# A nanobody against a Hyphomicrobiales ribbon-helix-helix protein

The nanobody covered a helical surface on a ribbon-helix-helix domain-containing protein from Hyphomicrobiales, where nonpolar side chains lay among glutamates and histidines. Every structure and every change in binding described here was computed from modelled interfaces, and none was measured.

Target sequence: MCRMFAHQPQSNYDSETRSIRLAGHSTSIRLENVFWTILEEMAAREGLSVGKFVTKLHDEVLEHHGELSNIASLLRCSCVIYVSNAGLDRNLTAPALIAAE

Starting nanobody: EVQLVESGGGLVRAGGSLRLSCAASLRILKYLVIGSGWFRQDPGKEREFVAAISSGDGSTSYPDSVKGRFTISKDNARNAVYLQMNNLKPEDTAVYYCAVRLFLLAPPGEFAYWGQGTQVTVSS

A model of the two together, with the target as the first chain:
């Protein structure tokens, strides 16, 4: 693991559970706070609350795939995809955050 | 629902250029895109890989038949993928399809959604 990740603030590693409506049911989702922060940014770009964003993503996955067994894993991976794409689009500012050695 | 729509095809003389565009209507599923690509199919032949671009590092891949002439690119703000085709040859005549790869929504190595295609015709 990169030394940079070992020195992240503990609040980024702490988990938070949020209650989100999925398929007509209230579902508790536990994610590390850094992922909630990223999801809030993604949701804001769509003009949605994070709860509605997660609900829509879940519903769209179910509509096209028919099942989804691990919403937390899907959300974490979507955050990684998003950050990777955002770093590519913002090449002028991105390298400093990753290359701290 | 989910749609990919290609545009920019048409008739062009050999040596010319075209730029294909792929507009994706993926709603929130766009956040699961891990790659995009272009394929083409001649009448009576199998579908041929033309270009791919990774969401992550933006790395690209091309077969030898188009390398140096074709360039894939993407615009994440517009949720669009492009194929710049230069120095076109009659053998490039085909229907060109865009495709996207989504995280967890298709078997590994497969593209989850395909467009309807756009005709490219290169006359000598």
């Amino acid at each position: 693991m990169c030394r940079m990740f070992a020195h992240q603030p503990q609040s980024n590693y702490d988990s938070e559970t949020r209650s989100i409506r999925l398929a007509g049911h209230s579902t508790s989702i536990r994610l590390e706070n850094v992922f909630w922060t990223i999801l809030e940014e993604m949701a804001a770009r769509e003009g949605l609350s994070v709860g509605k964003f997660v609900t829509k993503l879940h519903d769209e996955v179910l509509e096209h795939h028919g099942e989804l067994s691990n919403i937390a894993s899907l959300l974490r991976c979507s955050c990684v995809i998003y950050v990777s794409n955002a770093g590519l689009d913002r090449n002028l500012t991105a390298p400093a955050l990753i290359a701290a050695e | 629902e989910v749609q990919l729509v290609e545009s920019g095809g048409g008739l062009v003389r050999a040596g010319g250029s075209l730029r294909l565009s792929c507009a994706a209507s993926l709603r929130i599923l766009k956040y699961l895109v891990i790659g995009s690509g272009w394929f083409r199919q001649d009448p009576g032949k199998e579908r041929e890989f033309v270009a791919a671009i990774s969401s992550g590092d933006g790395s690209t891949s091309y077969p030898d038949s188009v390398k140096g002439r074709f360039t894939i690119s993407k615009d994440n703000a517009r949720n669009a993928v492009y194929l710049q085709m230069n120095n076109l040859k009659p053998e490039d005549t085909a229907v060109y399809y865009c495709a996207v790869r989504l995280f967890l929504l298709a078997p590994p190595g497969e593209f989850a959604y395909w467009g309807q295609g756009t005709q490219v015709t290169v006359s000598s």

Residues were numbered sequentially along each chain, without an antibody numbering scheme. Each mutant was built from, and compared with, the incumbent, the best design up to that point.

## CDR1, CDR2 and the central helical face

Leu29→Ile/Tyr31→Glu/Phe103→Leu was predicted to diminish binding sharply, and no reliable pose emerged. In CDR1, Leu29 had touched the target's Glu60 and Val61, while Tyr31 had rested on its Met42, Phe53 and Tyr82 and hydrogen-bonded to its Glu46. Phe103 in CDR3 had covered target Leu74, Cys77 and Ile81. Replacing the tyrosine with an acid near Glu46 was a plausible cause, though it was not tested alone.

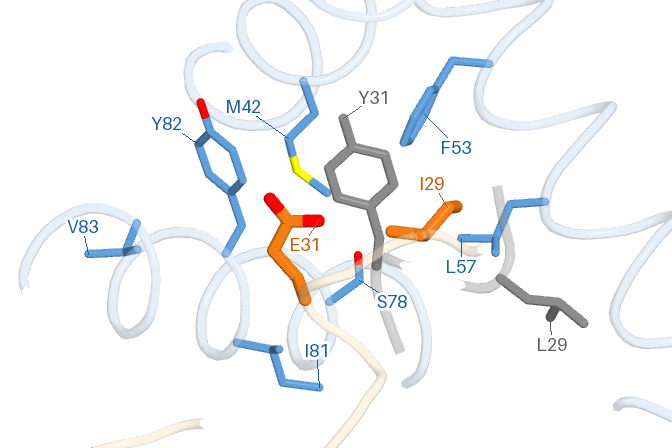
Tyr31→Glu and Leu29→Ile laid onto the earlier pose near target Met42, Phe53, Leu57 and Tyr82, with old side chains gray, new ones orange and target residues blue. Dashes in these pictures mark polar contacts in a single prediction; the description keeps to bonds found in a majority of the models.

With Gly56→Met in CDR2, computed binding went up. The glycine had only grazed the target's Ser84, Asn85 and Leu88, whereas methionine packed against its Ile81. The flexible, nonpolar side chain probably buried surface that glycine could not reach. This mutant became the incumbent.

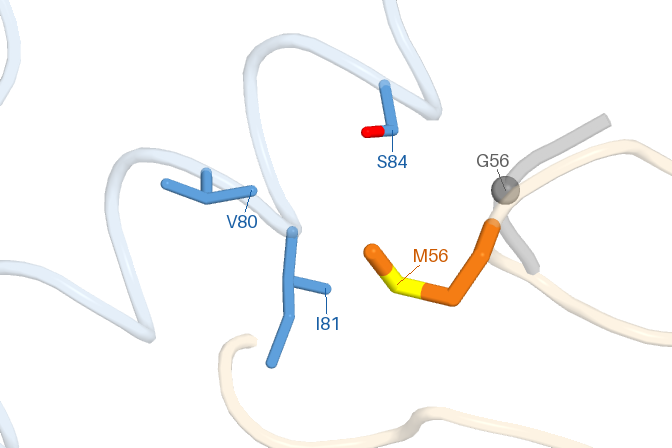
Gly56→Met beside target Val80, Ile81 and Ser84.

The CDR1 mutant Leu26→Phe was expected to be a weaker binder and was dropped. Leucine had brushed target Glu60, and the larger ring made no lasting contact. The binder's Val2 and Leu29 gained packing on target His64, so the contacts did not readily explain the decline.

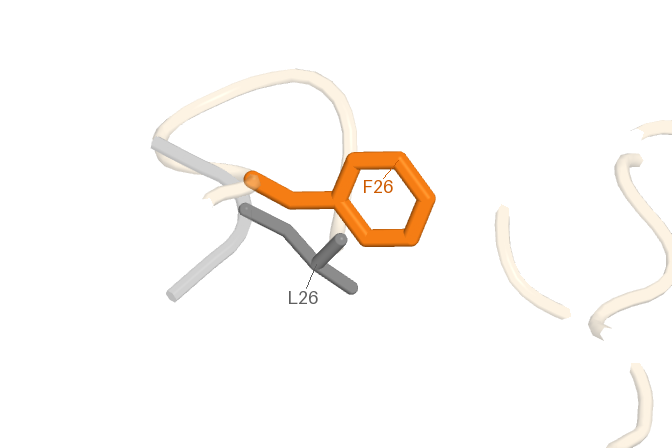
Leu26→Phe, with no target residue near enough to be drawn.

Computed binding fell steeply for Ile28→Lys/Gly35→Ser/Leu105→Phe, which could not be placed with certainty. In CDR1, Ile28 had nestled among the target's Glu46, Phe53, Lys56, Leu57 and Glu60, while Gly35 had no regular partner. Leu105 in CDR3 had leaned on target His64 and His65. Burying a charge against the phenylalanine and leucine may have been costly.

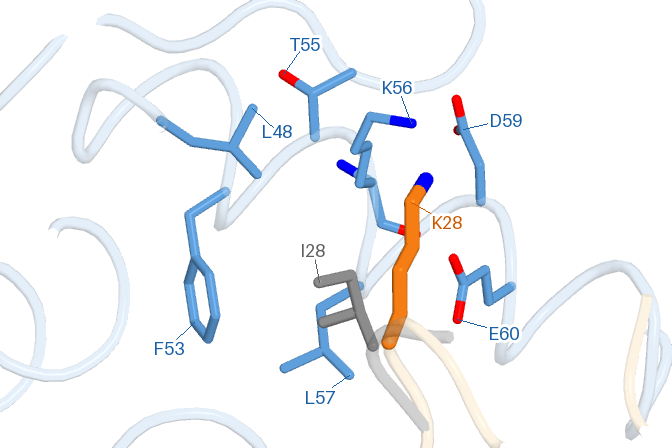
Ile28→Lys laid onto the earlier pose among target Phe53, Lys56, Leu57 and Glu60.

Arg27→Asn/Leu32→Lys/Met56→Ser was expected to be a far weaker binder, with no dependable pose. In CDR1, it removed Arg27's salt bridge to target Glu63 and put a charge where Leu32 had packed on target Leu57, Leu74 and Ser78. It also gave up the CDR2 methionine that reached target Ile81. Any of these losses could have contributed.

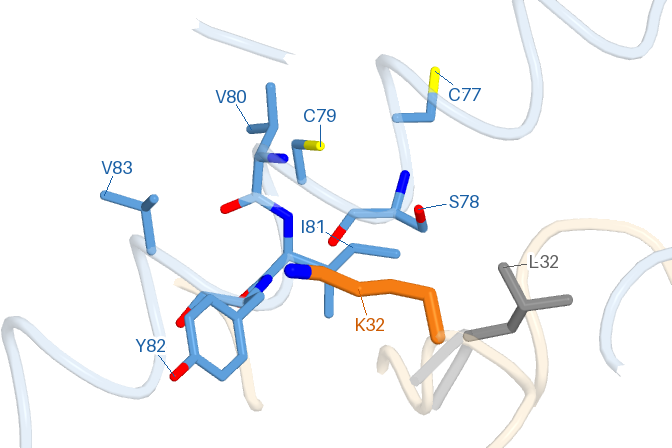
Leu32→Lys laid onto the earlier pose near target Cys77, Ser78, Ile81 and Tyr82.

Lys30→Ile/Tyr31→Arg/Phe103→Leu was also predicted to diminish binding greatly, and its placement was uncertain. The CDR1 residues Lys30 and Tyr31 had both engaged target Glu46, through a salt bridge and a hydrogen bond respectively. Arginine could in principle pair with that acid, but was probably a poor substitute for a ring against target Met42 and Phe53. The accompanying CDR3 mutation shrank the side chain over target Cys77 and Ile81.

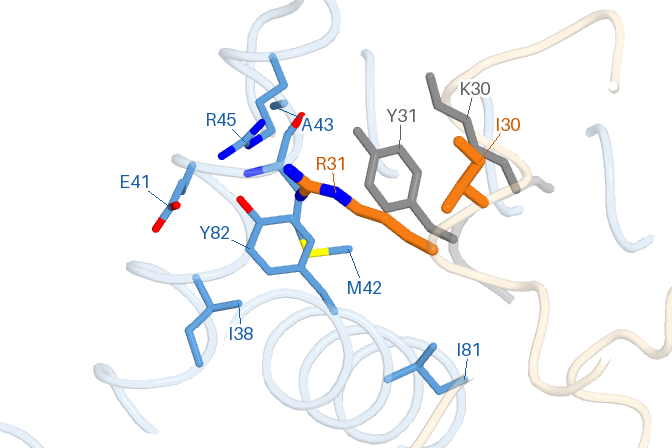
Tyr31→Arg and Lys30→Ile laid onto the earlier pose near target Met42, Arg45, Ile81 and Tyr82.

For Ile28→Thr/Val33→Ala/Arg101→Leu, computed binding went far down and no convincing complex formed. Val33 in CDR1 had scarcely reached target Ile81, and Arg101 in CDR3 had no persistent contact. Suspicion therefore fell on CDR1's Thr28, smaller and more polar than the isoleucine that had met target Phe53 and Leu57, although the other mutations might have altered loop shape.

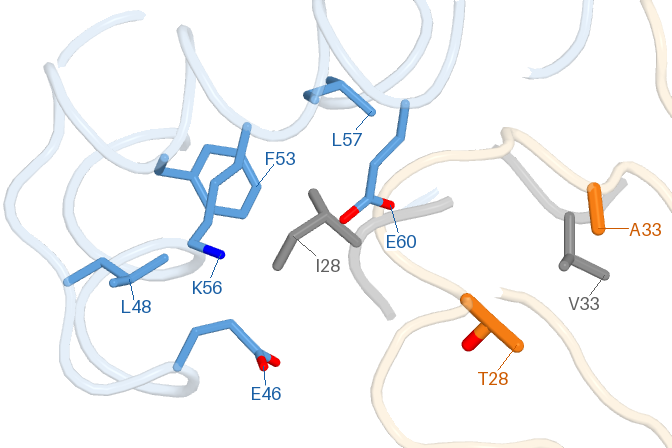
Ile28→Thr and Val33→Ala laid onto the earlier pose, with target Glu46, Phe53, Leu57 and Glu60.

## CDR3 and the histidine edge, alongside CDR1 and CDR2

Ile28→Met/Phe103→Val/Leu104→Phe was predicted to boost binding and took over as incumbent. In CDR1, Met28 kept the packing on target Phe53, Lys56, Leu57 and Glu60 and the backbone hydrogen bond to Glu60, but let go of Glu46. In CDR3, Val103 retained target Cys77 and Ile81 while releasing Leu74. Phe104 settled on target Val61, His65 and Leu74, where leucine had made only glancing contact.

Elsewhere, the binder's Arg27 gained a salt bridge to target Glu60, its Leu29 lost a backbone hydrogen bond to that residue, and its Val2 and Leu29 met target His64. No single mutation could be credited.

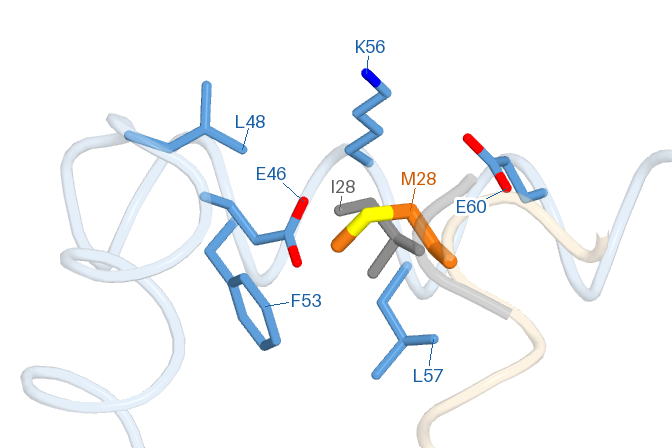
Ile28→Met among target Glu46, Phe53, Lys56, Leu57 and Glu60.

The mutant Leu29→Tyr/Ser55→Asn/Leu102→Glu was expected to be a much weaker binder, and its pose was unresolved. Leu29 in CDR1 had fitted against target Val61 and His64, where tyrosine may have been too bulky. Ser55 in CDR2 had only skimmed target Ser84, Asn85 and Leu88, as Leu102 in CDR3 had target His65.

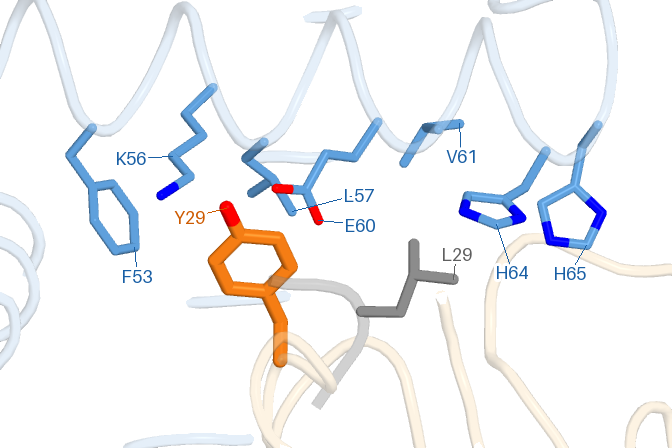
Leu29→Tyr laid onto the earlier pose near target Leu57, Glu60, Val61 and His64.

Met28→Val/Met56→Gly/Phe104→Leu sent computed binding down by a large margin. Val28 preserved the CDR1 contacts and added target Glu46, but Gly56 in CDR2 no longer reached target Ile81. In CDR3, Leu104 lay on target Ser73 and Leu74, leaving Val61 and His65 to the binder's Leu105. The framework residues Lys74 and Asn76 also lost hold of target Asn85. Removing Met56 reversed an earlier predicted gain and probably explained part of the drop.

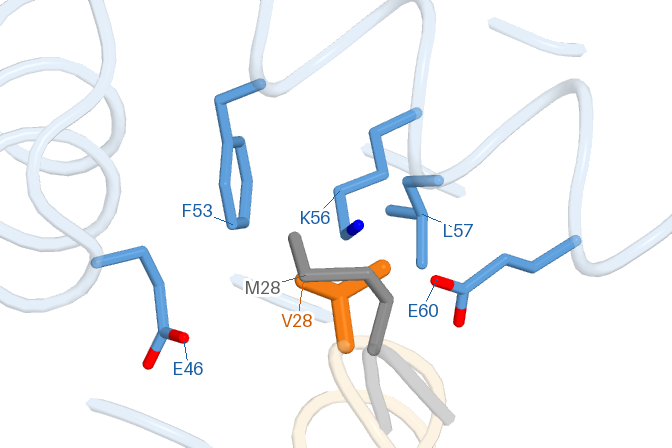
Met28→Val with target Glu46, Phe53, Lys56, Leu57 and Glu60.

Computed binding rose with the CDR3 mutations Phe104→Val/Leu105→Ser/Tyr113→Leu, and all were carried into a new incumbent. Val104 gave up target Val61 and Leu74 but packed on His65 and formed a backbone hydrogen bond to it. Leu105 and Tyr113 had both touched that histidine, the tyrosine also by a hydrogen bond, and neither replacement held a contact. Smaller side chains may have let the backbone approach, but the contacts alone did not account for the gain.

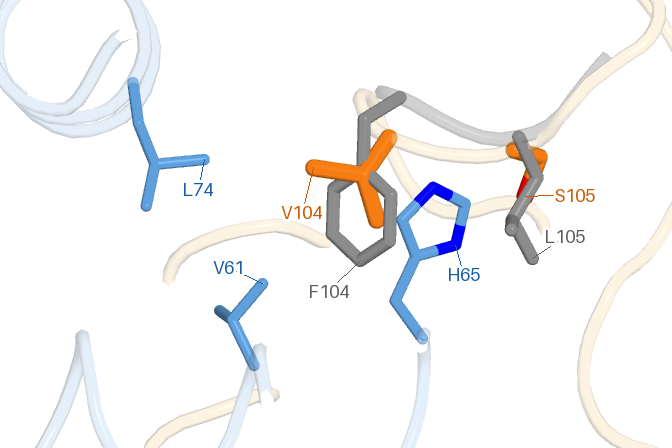
Phe104→Val and Leu105→Ser near target Val61, His65 and Leu74.

## The Ile81 patch and the CDR1 face

On its own, Ile34→Asp in CDR1 was predicted to diminish binding severely. Isoleucine had packed on target Ile81, whereas aspartate found no stable partner. The pose shifted, the binder's Met56 and Val103 both lost Ile81, and Val103 also lost target Cys77. A carboxylate is costly to strip of water, and it apparently disrupted this whole nonpolar cluster.

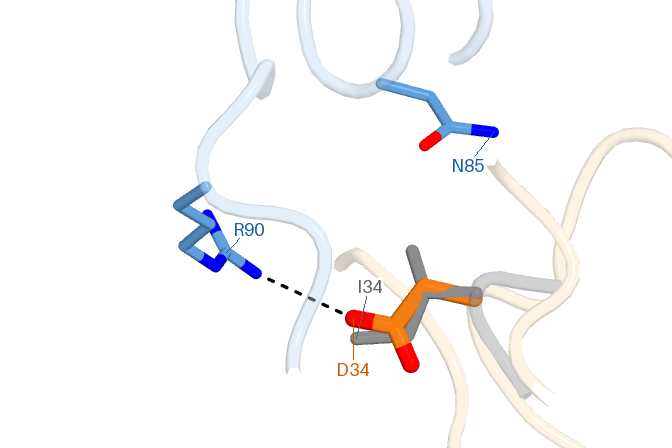
Ile34→Asp, with the old binder laid onto the new pose and target Asn85 and Arg90 drawn.

Arg27→Tyr/Leu32→Asn/Val33→Asp, all in CDR1, was expected to be a far weaker binder and yielded no trustworthy pose. Tyrosine could not replace Arg27's salt bridges to target Glu60 and Glu63. Asparagine brought a polar amide to where Leu32 had met target Leu57 and Leu74, and aspartate added charge where Val33 had grazed target Ile81. Each was a plausible liability.

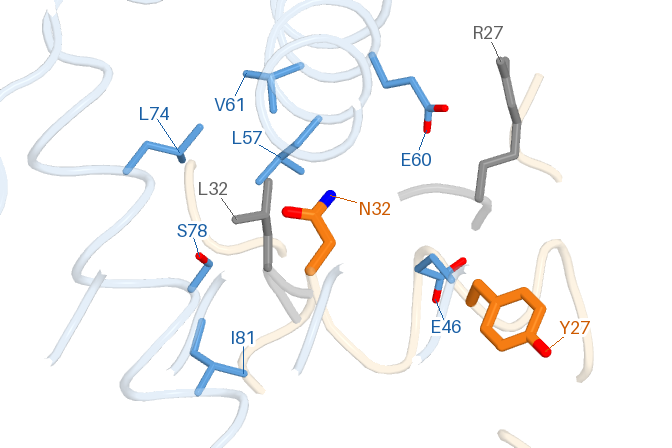
Arg27→Tyr and Leu32→Asn laid onto the earlier pose near target Leu57, Glu60, Leu74 and Ser78.

Computed binding dropped heavily with Leu29→Arg/Tyr31→Leu/Asp57→Tyr, again without a well-defined complex. In CDR1, arginine replaced a leucine lying on target Glu60, Val61 and His64, and Leu31 lacked both the ring and the hydroxyl that had bonded to target Glu46. Asp57 in CDR2 had been marginal, just reaching target Leu88, which made the CDR1 mutations the likelier causes.

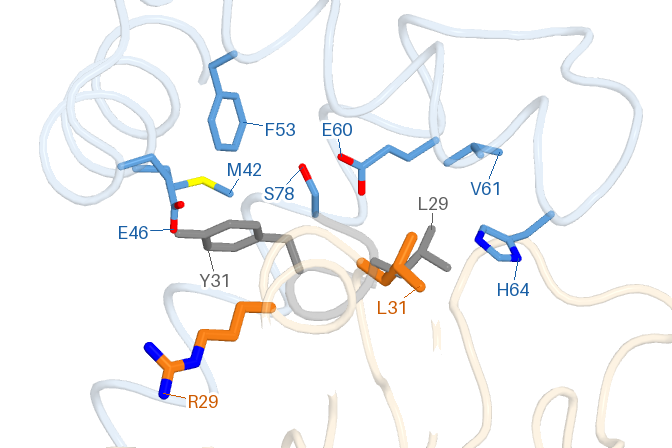
Tyr31→Leu and Leu29→Arg laid onto the earlier pose near target Met42, Glu46, Phe53, Glu60 and Val61.

Met28→Ile/Met56→Gly/Val104→Leu was predicted to diminish binding. In CDR1, Ile28 matched the methionine's contacts, which by then included target Glu46 again. Leu104 in CDR3 packed on target Val61, His65 and Leu74 but lost the backbone hydrogen bond, and Gly56 in CDR2 surrendered target Ile81. The binder's Leu29 regained its backbone bond to target Glu60 and its Leu32 reached target Ser78, apparently without making up the difference.

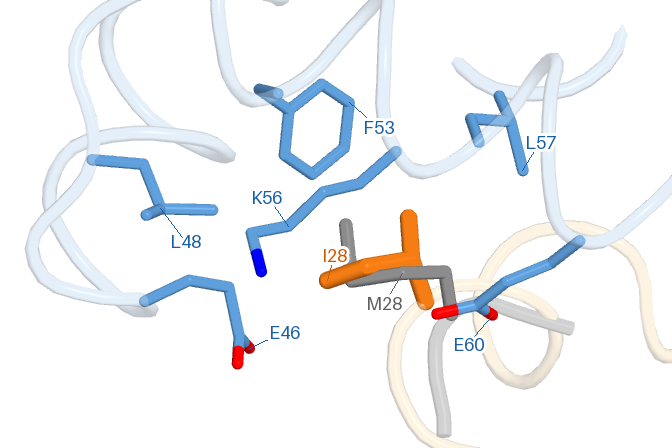
Met28→Ile among target Glu46, Phe53, Lys56, Leu57 and Glu60.

The mutant Leu29→His/Lys30→Ala/Gly58→Pro was expected to be a markedly weaker binder, with no credible placement. In CDR1, it set a polar ring where leucine had met target Val61 and removed Lys30's salt bridge to target Glu46. Gly58 had hardly touched target Leu88, but proline could have strained CDR2.

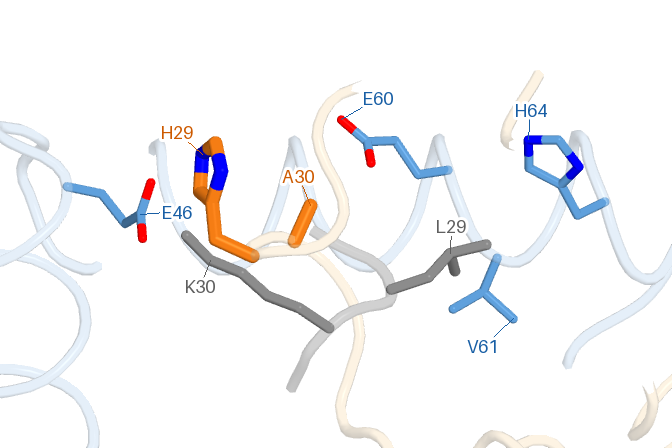
Leu29→His and Lys30→Ala laid onto the earlier pose near target Glu46, Glu60, Val61 and His64.

With Leu29→Pro/Tyr31→Phe/Val33→Ile in CDR1, computed binding went down sharply and the pose was left in doubt. Proline may have distorted the loop beside target Glu60 and Val61. Phenylalanine kept a ring but could not hydrogen-bond to target Glu46, while Ile33 enlarged a side chain at the fringe of target Ile81. The value of the tyrosine hydroxyl alone thus remained unknown.

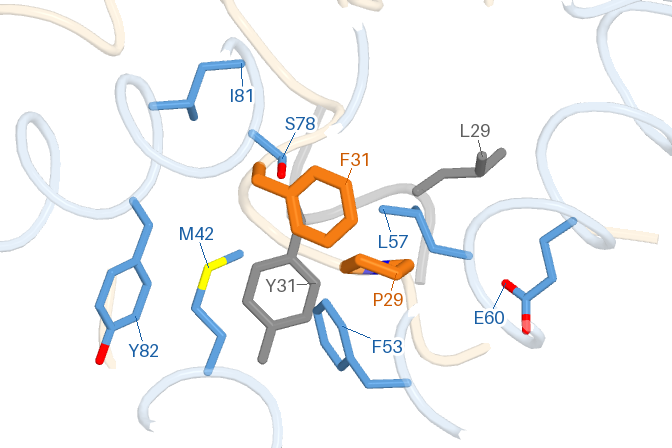
Tyr31→Phe and Leu29→Pro laid onto the earlier pose near target Met42, Phe53, Leu57, Glu60 and Tyr82.

## The whole interface

The best design overall carried Ile28→Met/Gly56→Met/Phe103→Val/Leu104→Val/Leu105→Ser/Tyr113→Leu. It was expected to be a far stronger binder than the starting nanobody, and its modelled interface was well defined.

Final nanobody: EVQLVESGGGLVRAGGSLRLSCAASLRMLKYLVIGSGWFRQDPGKEREFVAAISSMDGSTSYPDSVKGRFTISKDNARNAVYLQMNNLKPEDTAVYYCAVRLVVSAPPGEFALWGQGTQVTVSS

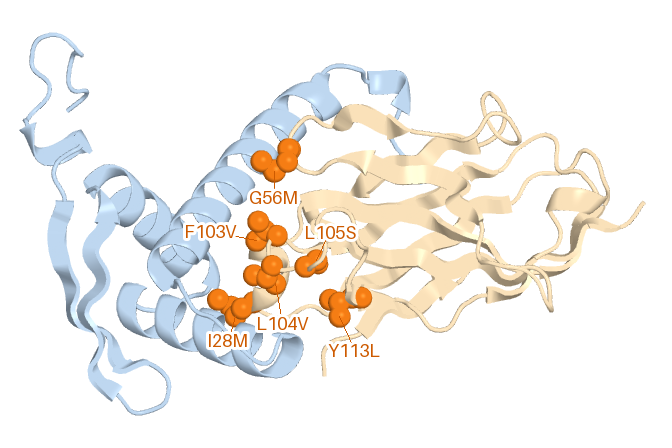
The final complex, with the target pale blue, the binder pale orange and side chains that differed from the start as orange spheres.

The predictions favored a nonpolar CDR1 core flanked by positive charges. The binder's Met28 covered target Phe53 and Leu57, its Leu29 met Val61, and its Leu32 met Leu57 and Leu74. Its Tyr31 supplied a ring for target Met42, Phe53 and Tyr82 and a hydrogen bond to Glu46. Binder Arg27 paired with target Glu60 and Glu63, and binder Lys30 with Glu46. These preferences were inferred from combined mutations.

The clearest evidence concerned target Ile81, where single mutations favored nonpolar side chains at binder positions 34 and 56, namely isoleucine and methionine. The binder's Val103 completed that cluster. At the edges, a compact Val104 bonded through its backbone to target His65, and framework Asn76 hydrogen-bonded to target Asp89, though Asn76 was never varied.

The predictions argued against an acid at binder position 34, glycine at 56 and phenylalanine at 26. Less directly, they disfavored charged or polar side chains at 28 and 32, replacing Leu29 or Tyr31, and removing the positive charges that faced the target's glutamates.